# A nanobody against a DUF503 protein, substitution by substitution

## The starting design

The starting design was a 126-residue nanobody directed at a DUF503 domain-containing protein from Chloroflexota. All structures and binding outcomes described here were computed, not measured.

Target sequence: MVIGACQITLHLPGCHSLKEKRQIVKSVVTRVRNQFSVAIAEVEELDRWQITKIGICYVSNDAQHAREVLDHARRYIEETRPDILITHAETEVFHW

Starting nanobody: QVQLVESGGGLVQAGGSLRLSCAASGRITSRIHYGWFRQAPGKEREIVGAILAAGGTTYYADSVRGRVTISRDYAQNTVYLQMNSLKPEDTAVYYCAAKDLSDRRVGPGGSPFYYWGQGTQVTVSS

Predicted complex (target, then binder):
Amino acid sequence: MVIGACQITLHLPGCHSLKEKRQIVKSVVTRVRNQFSVAIAEVEELDRWQITKIGICYVSNDAQHAREVLDHARRYIEETRPDILITHAETEVFHW
Amino acid sequence: QVQLVESGGGLVQAGGSLRLSCAASGRITSRIHYGWFRQAPGKEREIVGAILAAGGTTYYADSVRGRVTISRDYAQNTVYLQMNSLKPEDTAVYYCAAKDLSDRRVGPGGSPFYYWGQGTQVTVSS
């Protein structure tokens, strides 16, 4: 059994309030969860307006497939949200 | 295929100002983020700021907040980094970088930015 995990740092420079940030993050999280069937949540920077860190997990029987799903989810965010900047992404795969 | 060439680096006294230029050429589209990065001796490369594809919104790192401005000349395909109130700790090689949002490739060290210029030296003396 393989568990893929990814942490992504997103910057939202056009965001001007905490309320607006939470709406944008909720939209991103919901769309990614639905499109890729991954577990996803905001994990850090919950009280800041222009930055968030999102965690994503995927269960598979194939390490390469798990990496590809997580990479595709990251690219989906970049492609669908040109107003958001990803500055860091870390991916790890755990064998159980 | 994007080529980036930085210019405008040099020696400046603390408190001074400098404007860096990044000339972009090749396949230039409206779906490109441009970023400015810097690397001081013995340190890792860090983002200074970016100008995003959507509407030209700018992002600035906390370490330079309020002291830098990124702008773009669409006619000349040039991105500028205006730096004011320079400090000795701003001494670094400054790099222009680009992320084409339609490109699936990642840059060196897994960076989201795939295209990089060769860099320009900025030295701030006291």
């Amino acid at each position: 059994m393989v568990i893929g995990a990814c942490q992504i740092t997103l910057h939202l420079p056009g965001c001007h309030s905490l309320k607006e940030k939470r709406q944008i993050v909720k939209s991103v999280v919901t769309r990614v969860r639905n499109q890729f069937s991954v577990a996803i949540a905001e994990v850090e920077e919950l009280d800041r307006w222009q930055i968030t860190k999102i965690g994503i997990c995927y269960v598979s029987n194939d390490a390469q497939h798990a990496r590809e799903v997580l990479d595709h989810a990251r690219r989906y965010i970049e492609e669908t949200r040109p107003d958001i900047l990803i500055t860091h992404a870390e991916t790890e795969v755990f064998h159980w | 295929q994007v080529q980036l060439v930085e210019s405008g680096g040099g020696l400046v006294q603390a408190g001074g100002s400098l404007r860096l230029s990044c000339a972009a050429s090749g396949r230039i589209t409206s779906r490109i983020h441009y970023g400015w990065f810097r690397q001081a001796p013995g340190k890792e490369r860090e983002i200074v700021g970016a100008i995003l594809a959507a509407g030209g919104t700018t992002y600035y790192a906390d370490s330079v907040r309020g002291r830098v401005t990124i702008s773009r000349d669409y006619a000349q395909n040039t991105v500028y980094l205006q730096m004011n109130s320079l400090k000795p700790e701003d001494t670094a090689v400054y790099y222009c970088a680009a992320k084409d949002l339609s490109d699936r490739r990642v840059g060196p060290g897994g960076s989201p930015f795939y295209y990089w210029g060769q860099g320009t030296q900025v030295t701030v003396s006291s």

Residues are numbered sequentially along each chain, not by an antibody scheme.

The nanobody sat over target residues P82 to I86, where a loop runs into a strand. In CDR1, H33 lay against P82 and L85 and hydrogen-bonded to the backbone of I84, while R31 bonded to the backbone of E79. From CDR2, L52, A54, T57 and Y59 covered a patch extending from target P82 and L85 to H11 and P13.

In CDR3, L101, P112 and F113 rested on target P82, I86 and L85, respectively. Binder K99 formed a salt bridge with E78 on a target helix, although K99 and R104 also lay near that helix's like-charged R74 and R75. Framework D62 paired with target R48.

## Step 1: T58→W/Y59→S/K99→R

Against the starting design, the T58→W/Y59→S/K99→R variant lost on predicted affinity. Serine removed the ring that Y59 had laid on target H11, P13 and L85, while tryptophan added bulk where T58 had only grazed P13. Lost packing is a plausible cause, but the variant could not be placed reliably and the substitutions were not separated.

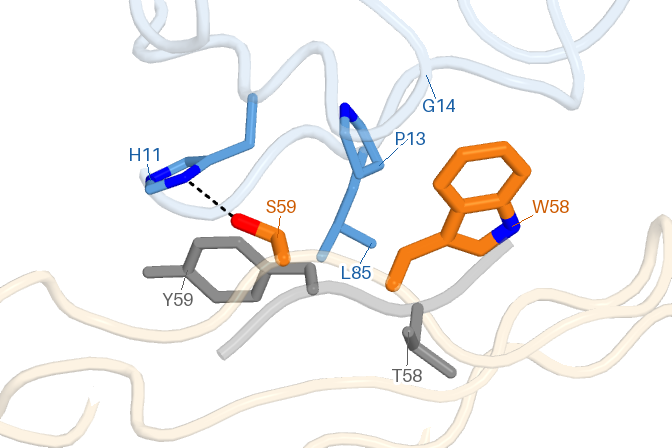
Y59→S and T58→W near target H11, P13 and L85, with old side chains in gray, new ones in orange and target residues in blue. These views use one predicted model apiece and draw its polar contacts as dashes; a bond that most other predictions lack is treated as absent in the text.

## Step 2: H33→F/T57→V/K99→R

H33→F/T57→V/K99→R was predicted to reduce affinity sharply compared with the working design, which was still the starting sequence. Phenylalanine lacks the ring nitrogens that let histidine hydrogen-bond to target I84. Valine removed a hydroxyl beside target P13, and arginine kept the charge facing E78. With no dependable model of the complex, the share of each remained unknown.

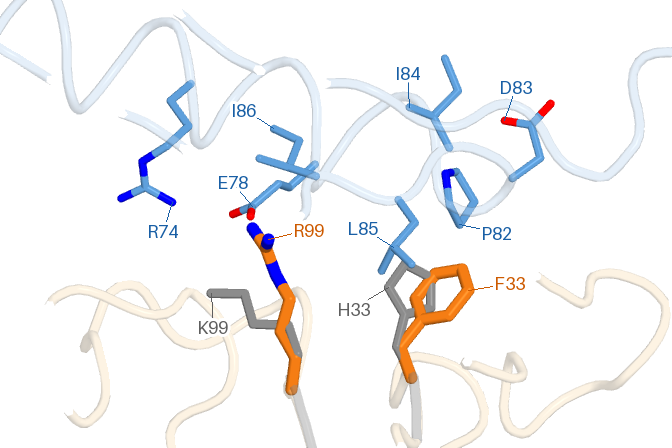
H33→F and K99→R, overlaid on the earlier design's pose, near target R74, E78, P82, I84 and L85.

## Step 3: R31→N/L52→F/R104→W

Within the binder, the R31→N/L52→F/R104→W change greatly decreased computed affinity. L52 had fitted among target P13, D83, I84 and L85, where a rigid ring may have been too large. The arginines that reached target E79 and R75 were replaced too, and the new arrangement was too uncertain to distinguish these explanations.

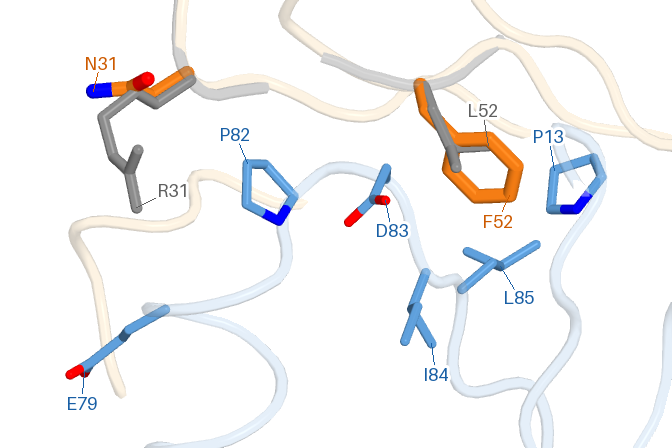
L52→F and R31→N, superimposed on the earlier design's pose, with target P13, E79 and P82 to L85.

## Step 4: H33→N

Modelling suggested that H33→N hindered recognition of the target. Asparagine can still form hydrogen bonds, but it offers less surface than the ring that had rested on target P82 and L85. That may have mattered in this design, although the new contacts could not be established.

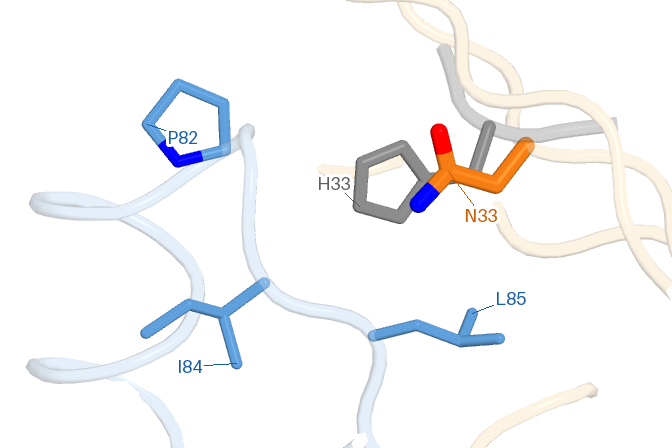
H33→N beside target P82, I84 and L85.

## Step 5: H33→L

The H33→L variant lost heavily to the working design on predicted affinity. Leucine could in principle suit target P82 and L85, but its side chain cannot bond to the backbone of I84. No trustworthy pose emerged, yet the milder loss with asparagine hinted that polarity was useful here.

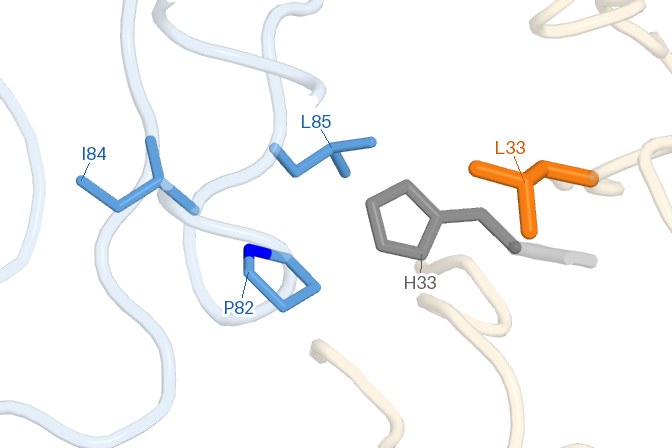
H33→L facing target P82, I84 and L85.

## Step 6: L52→W/R104→Q/F113→Y

Compared with the working design, L52→W/R104→Q/F113→Y was predicted to reduce affinity severely. Binder L52 and F113 had both touched target L85; one gained considerable bulk and the other a hydroxyl. Glutamine removed a positive charge near target R75, but any benefit was outweighed. Crowding at position 52 would agree with step 3, though the binding geometry remained unresolved.

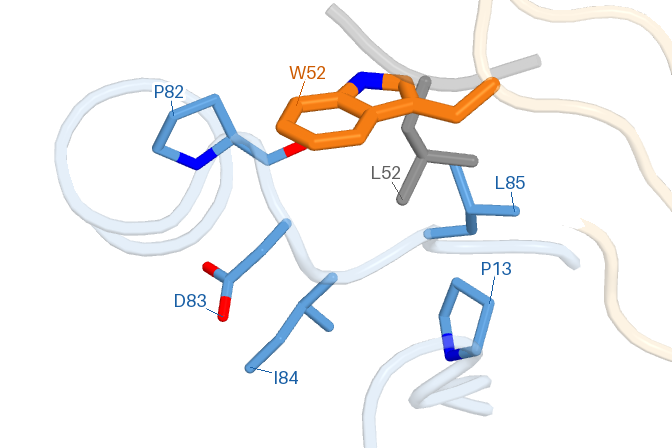
L52→W among target P13, D83, I84 and L85.

## Step 7: R31→F/A54→V/Y59→V

The R31→F/A54→V/Y59→V change decreased the binder's expected affinity. It removed the side chain that bonded to target E79, enlarged the one beside P82 and D83, and shrank the one spanning H11, P13 and L85. Any of these could have contributed, and the variant's placement was uncertain.

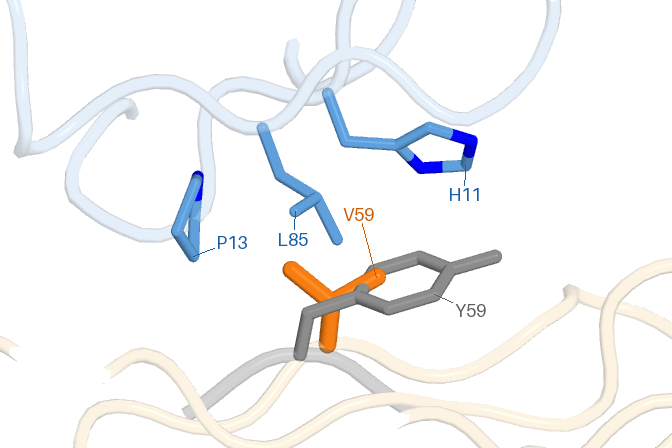
Y59→V opposite target H11, P13 and L85.

## Step 8: T57→S

The model suggested that T57→S had little effect on recognition. Serine lay against target P13 as threonine had, so the extra methyl group appeared dispensable. The working design kept T57.

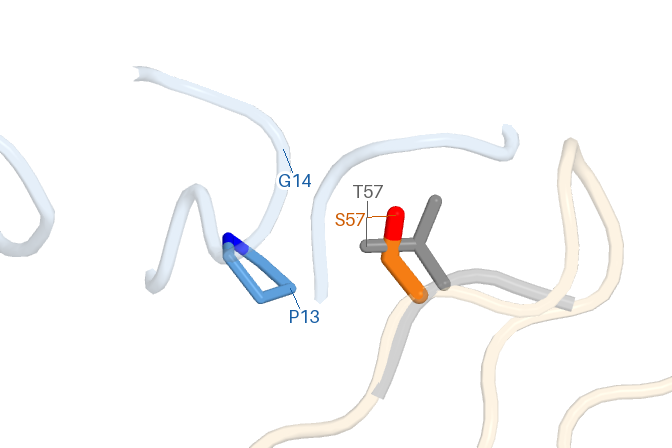
T57→S next to target P13 and G14.

## Step 9: Y59→K

Against the working design, Y59→K lost by a wide margin on predicted affinity. A flexible, charged chain was probably a poor replacement for a flat ring over target H11, P13 and L85, a largely nonpolar surface. The lysine's contacts could not be assigned, but this single substitution supported the suspicion that losing Y59 had contributed in steps 1 and 7.

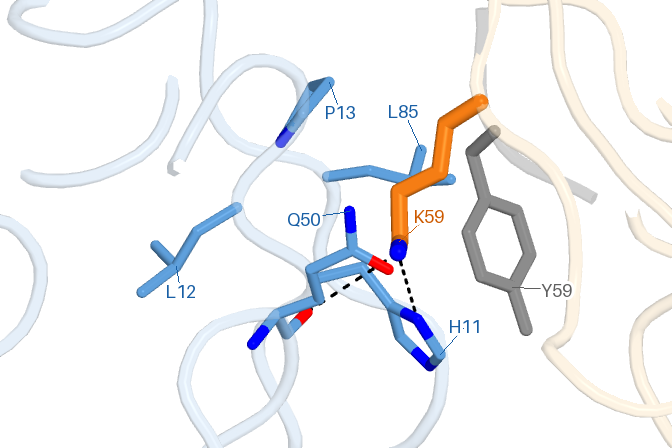
Y59→K with target H11, P13, Q50 and L85.

## Step 10: V106→D

V106→D, compared with the working design, was predicted to enhance affinity. Valine in this CDR3 position had scarcely reached target R74, whereas aspartate formed salt bridges with both R74 and R75, a natural match for the positive part of the helix.

Its neighbours adjusted as well. Binder R104 exchanged its like-charge approach to target R75 for a backbone hydrogen bond and gained a salt bridge with E79. Binder K99 now lay near R75 instead of R74. Better charge pairing probably explained the gain, and D106 entered the working design.

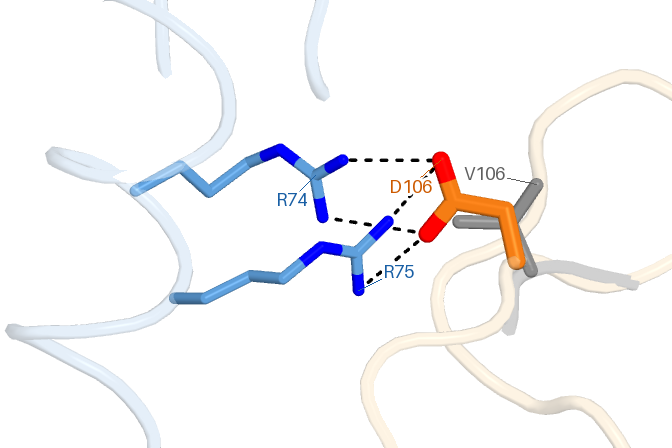
V106→D beside target R74 and R75.

## Step 11: A54→V

Within the binder, A54→V decreased computed affinity. Alanine had touched target P82 and D83, but valine met only P82. Binder Y59 also lost contact with target L85, while P112 gained one with H88. The branched side chain seemed to shift the nanobody away from a close fit against the loop.

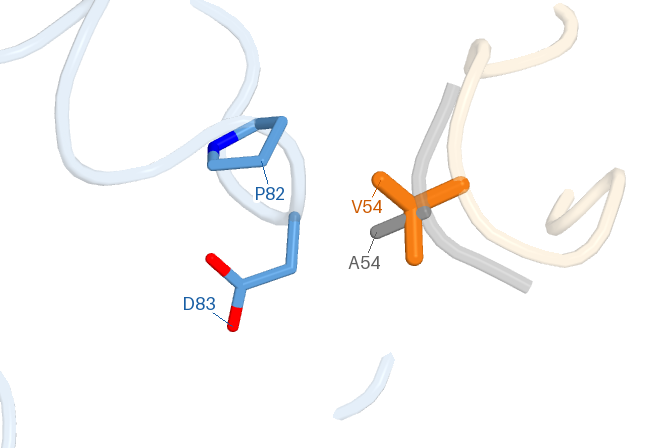
A54→V against target P82 and D83.

## Step 12: T58→Q/L101→F/R104→T

Modelling indicated that T58→Q/L101→F/R104→T strongly hindered recognition. Threonine could not reproduce the salt bridge from R104 to target E79, and phenylalanine enlarged the side chain that had rested on target P82. T58 had been peripheral. No credible complex was obtained, and the loss could not be traced to one substitution.

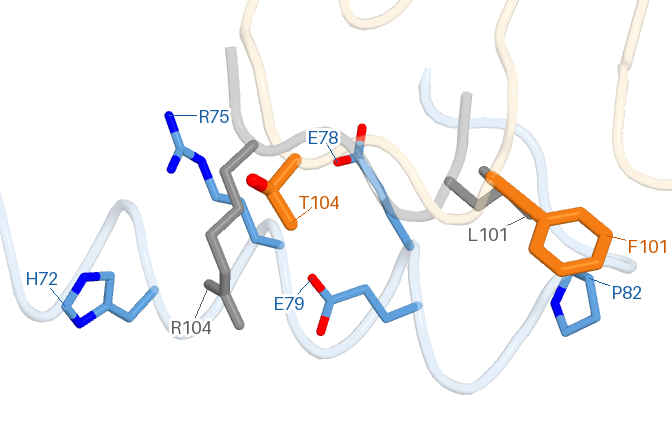
R104→T and L101→F near target R75, E78, E79 and P82.

## Step 13: R31→K/A50→D/R105→W

The R31→K/A50→D/R105→W variant fell far behind the working design on predicted affinity. A50 had sat just within reach of target L85, so aspartate may have brought a charge into nonpolar surroundings. However, lysine also altered the group bonding to target E79, and tryptophan replaced an arginine that brushed R75. The pose was too doubtful to settle the cause.

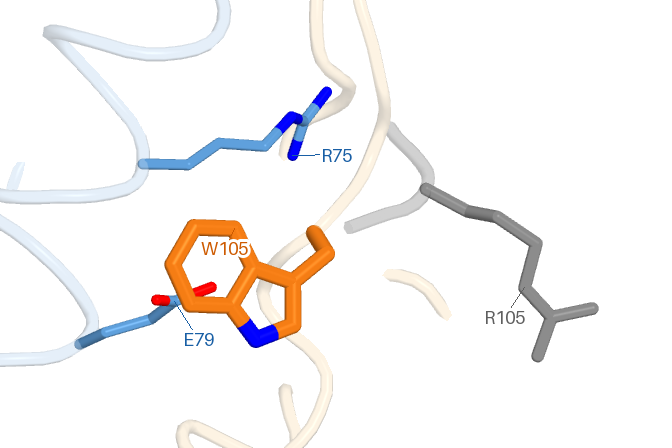
R105→W, laid onto the earlier design's pose, near target R75 and E79.

## Step 14: Y59→W/D106→Y/F113→T

Relative to the working design, Y59→W/D106→Y/F113→T was predicted to reduce affinity. The variant gave up the charge that paired with target R74 and R75, removed the F113 ring from target L85, and enlarged the ring over H11 and P13. What replaced those contacts could not be determined with confidence.

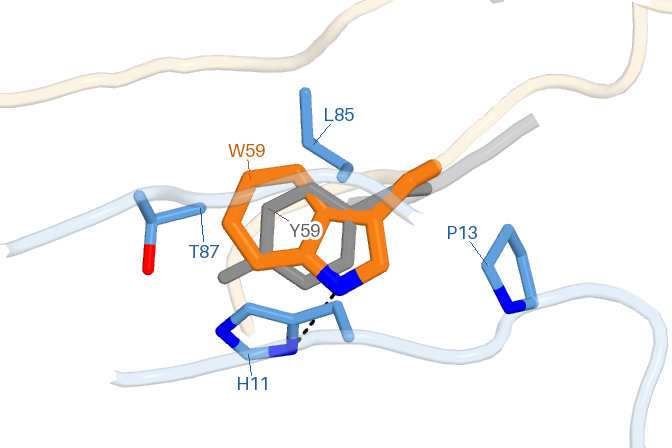
Y59→W over target H11, P13, L85 and T87.

## Step 15: L52→N

The L52→N change greatly decreased the binder's modelled affinity. Asparagine is close to leucine in size, but its amide is costly to bury without hydrogen-bond partners. Although no reliable structure resulted, the loss suggested that the site between target P13 and L85 needed a nonpolar occupant.

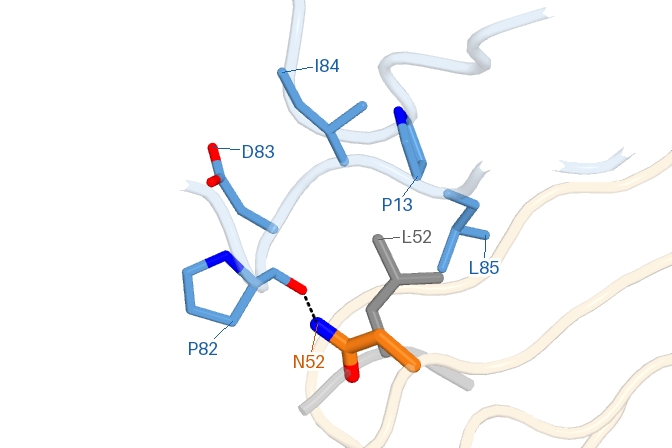
L52→N among target P13, D83, I84 and L85.

## Step 16: H33→N

With D106 now present, the model suggested that H33→N left recognition about the same. Asparagine only skimmed target L85, giving up histidine's contacts with P82 and I84. Binder R31, L52 and Y59 lost their respective contacts with E79, I84 and L85, and R104 again approached the like-charged R75.

In exchange, binder Y59 and framework R65 gained hydrogen bonds to target H11 and Q50, which may have compensated. The contrast with step 4 showed that a substitution's predicted cost can depend on the rest of the binder. The working design kept H33.

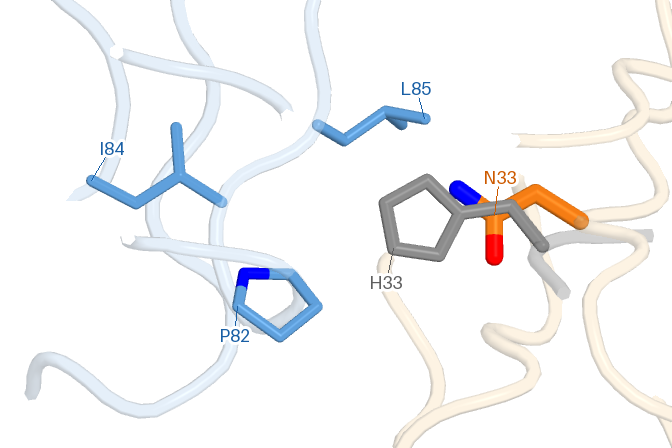
H33→N near target P82, I84 and L85.

## Step 17: H33→N/D106→V/P112→Y

Against the working design, H33→N/D106→V/P112→Y won by a large margin on predicted affinity. P112 had touched only target I86. Tyrosine reached across helix and strand, lying against R74, E78 and I86 to A89 and hydrogen-bonding to E78. A broad ring with a polar tip appeared well suited to this junction.

The restored V106 gave up the salt bridges but leaned on target R74, and N33 again made little contact. The hydrogen bonds to target H11 and Q50 reappeared, and binder A50 met L85. Meanwhile, binder R31 lost its bond to E79, and L52 withdrew from P13 and I84.

This variant differed from the unsuccessful one of step 4 only by P112→Y, so in that background the gain could be credited to the tyrosine. All three substitutions were carried forward.

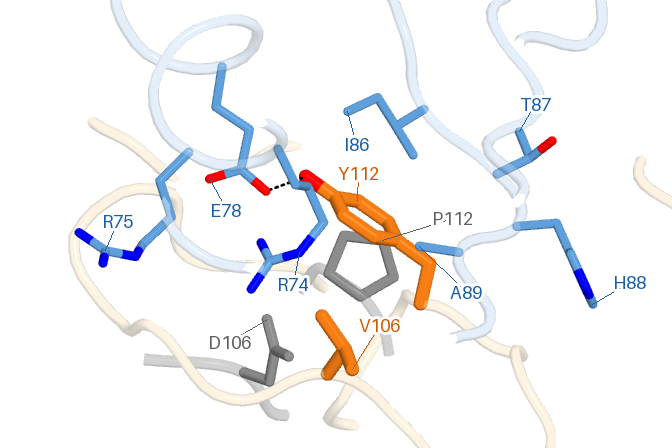
P112→Y and D106→V with target R74, R75, E78 and I86 to A89.

## Step 18: G110→Y

G110→Y, compared with the working design, was predicted to reduce affinity sharply. Glycine had made backbone hydrogen bonds to target H88 and A89. Tyrosine kept both and added packing against H88 and E90, so the contacts did not explain the loss. Possibly CDR3 needed a backbone shape that only glycine adopts comfortably. G110 was retained.

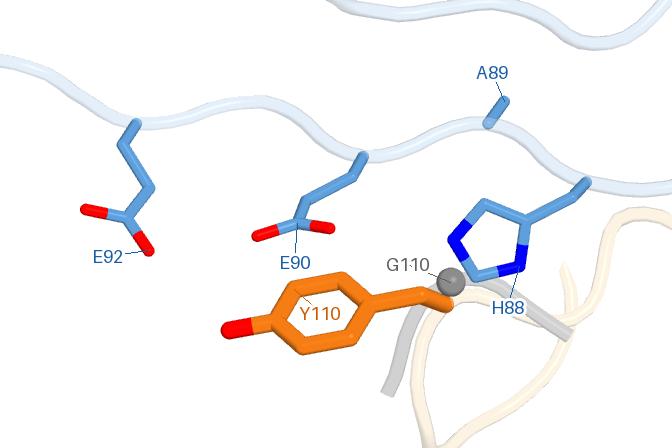
G110→Y alongside target H88, A89 and E90.

## The final design

The best design overall came from step 17 and differed from the start by H33→N/P112→Y. Its predicted affinity was far better than that of the starting design, although confidence in the modelled interface was only moderate.

Final nanobody: QVQLVESGGGLVQAGGSLRLSCAASGRITSRINYGWFRQAPGKEREIVGAILAAGGTTYYADSVRGRVTISRDYAQNTVYLQMNSLKPEDTAVYYCAAKDLSDRRVGPGGSYFYYWGQGTQVTVSS

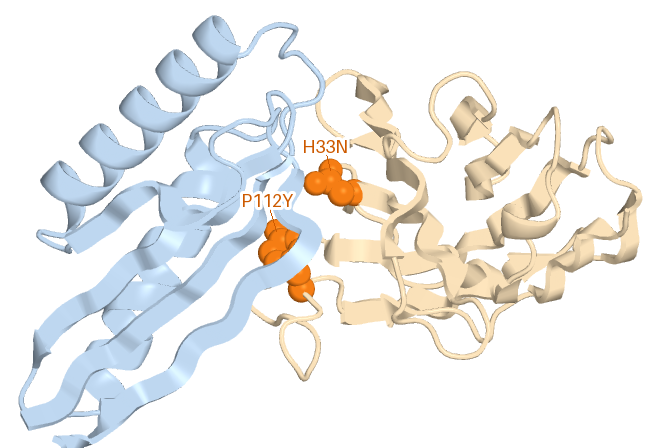
The whole final complex, with the target in pale blue, the binder in pale orange and side chains that differ from the start as orange spheres.

## What this target wants from a binder

The predictions favored a tyrosine at binder position 112, spanning the target's helix and strand and bonding to E78, with glycine at 110 pairing its backbone with target A89. Around target L85 and P13, they favored leucine at 52 and tyrosine at 59, accompanied by F113, which was never changed alone. Alanine was preferred to valine at 54, beside target P82, while either threonine or serine served at 57.

Position 33 did best with a polar side chain, histidine or, in some backgrounds, asparagine. Aspartate at 106 helped opposite target R74 and R75, but it was absent from the best design and never tested with Y112.

The clearest changes to avoid were asparagine at 52, lysine at 59, leucine at 33 and tyrosine at 110. Aromatic residues at 52 also fared badly in the predictions, though only ever alongside other substitutions.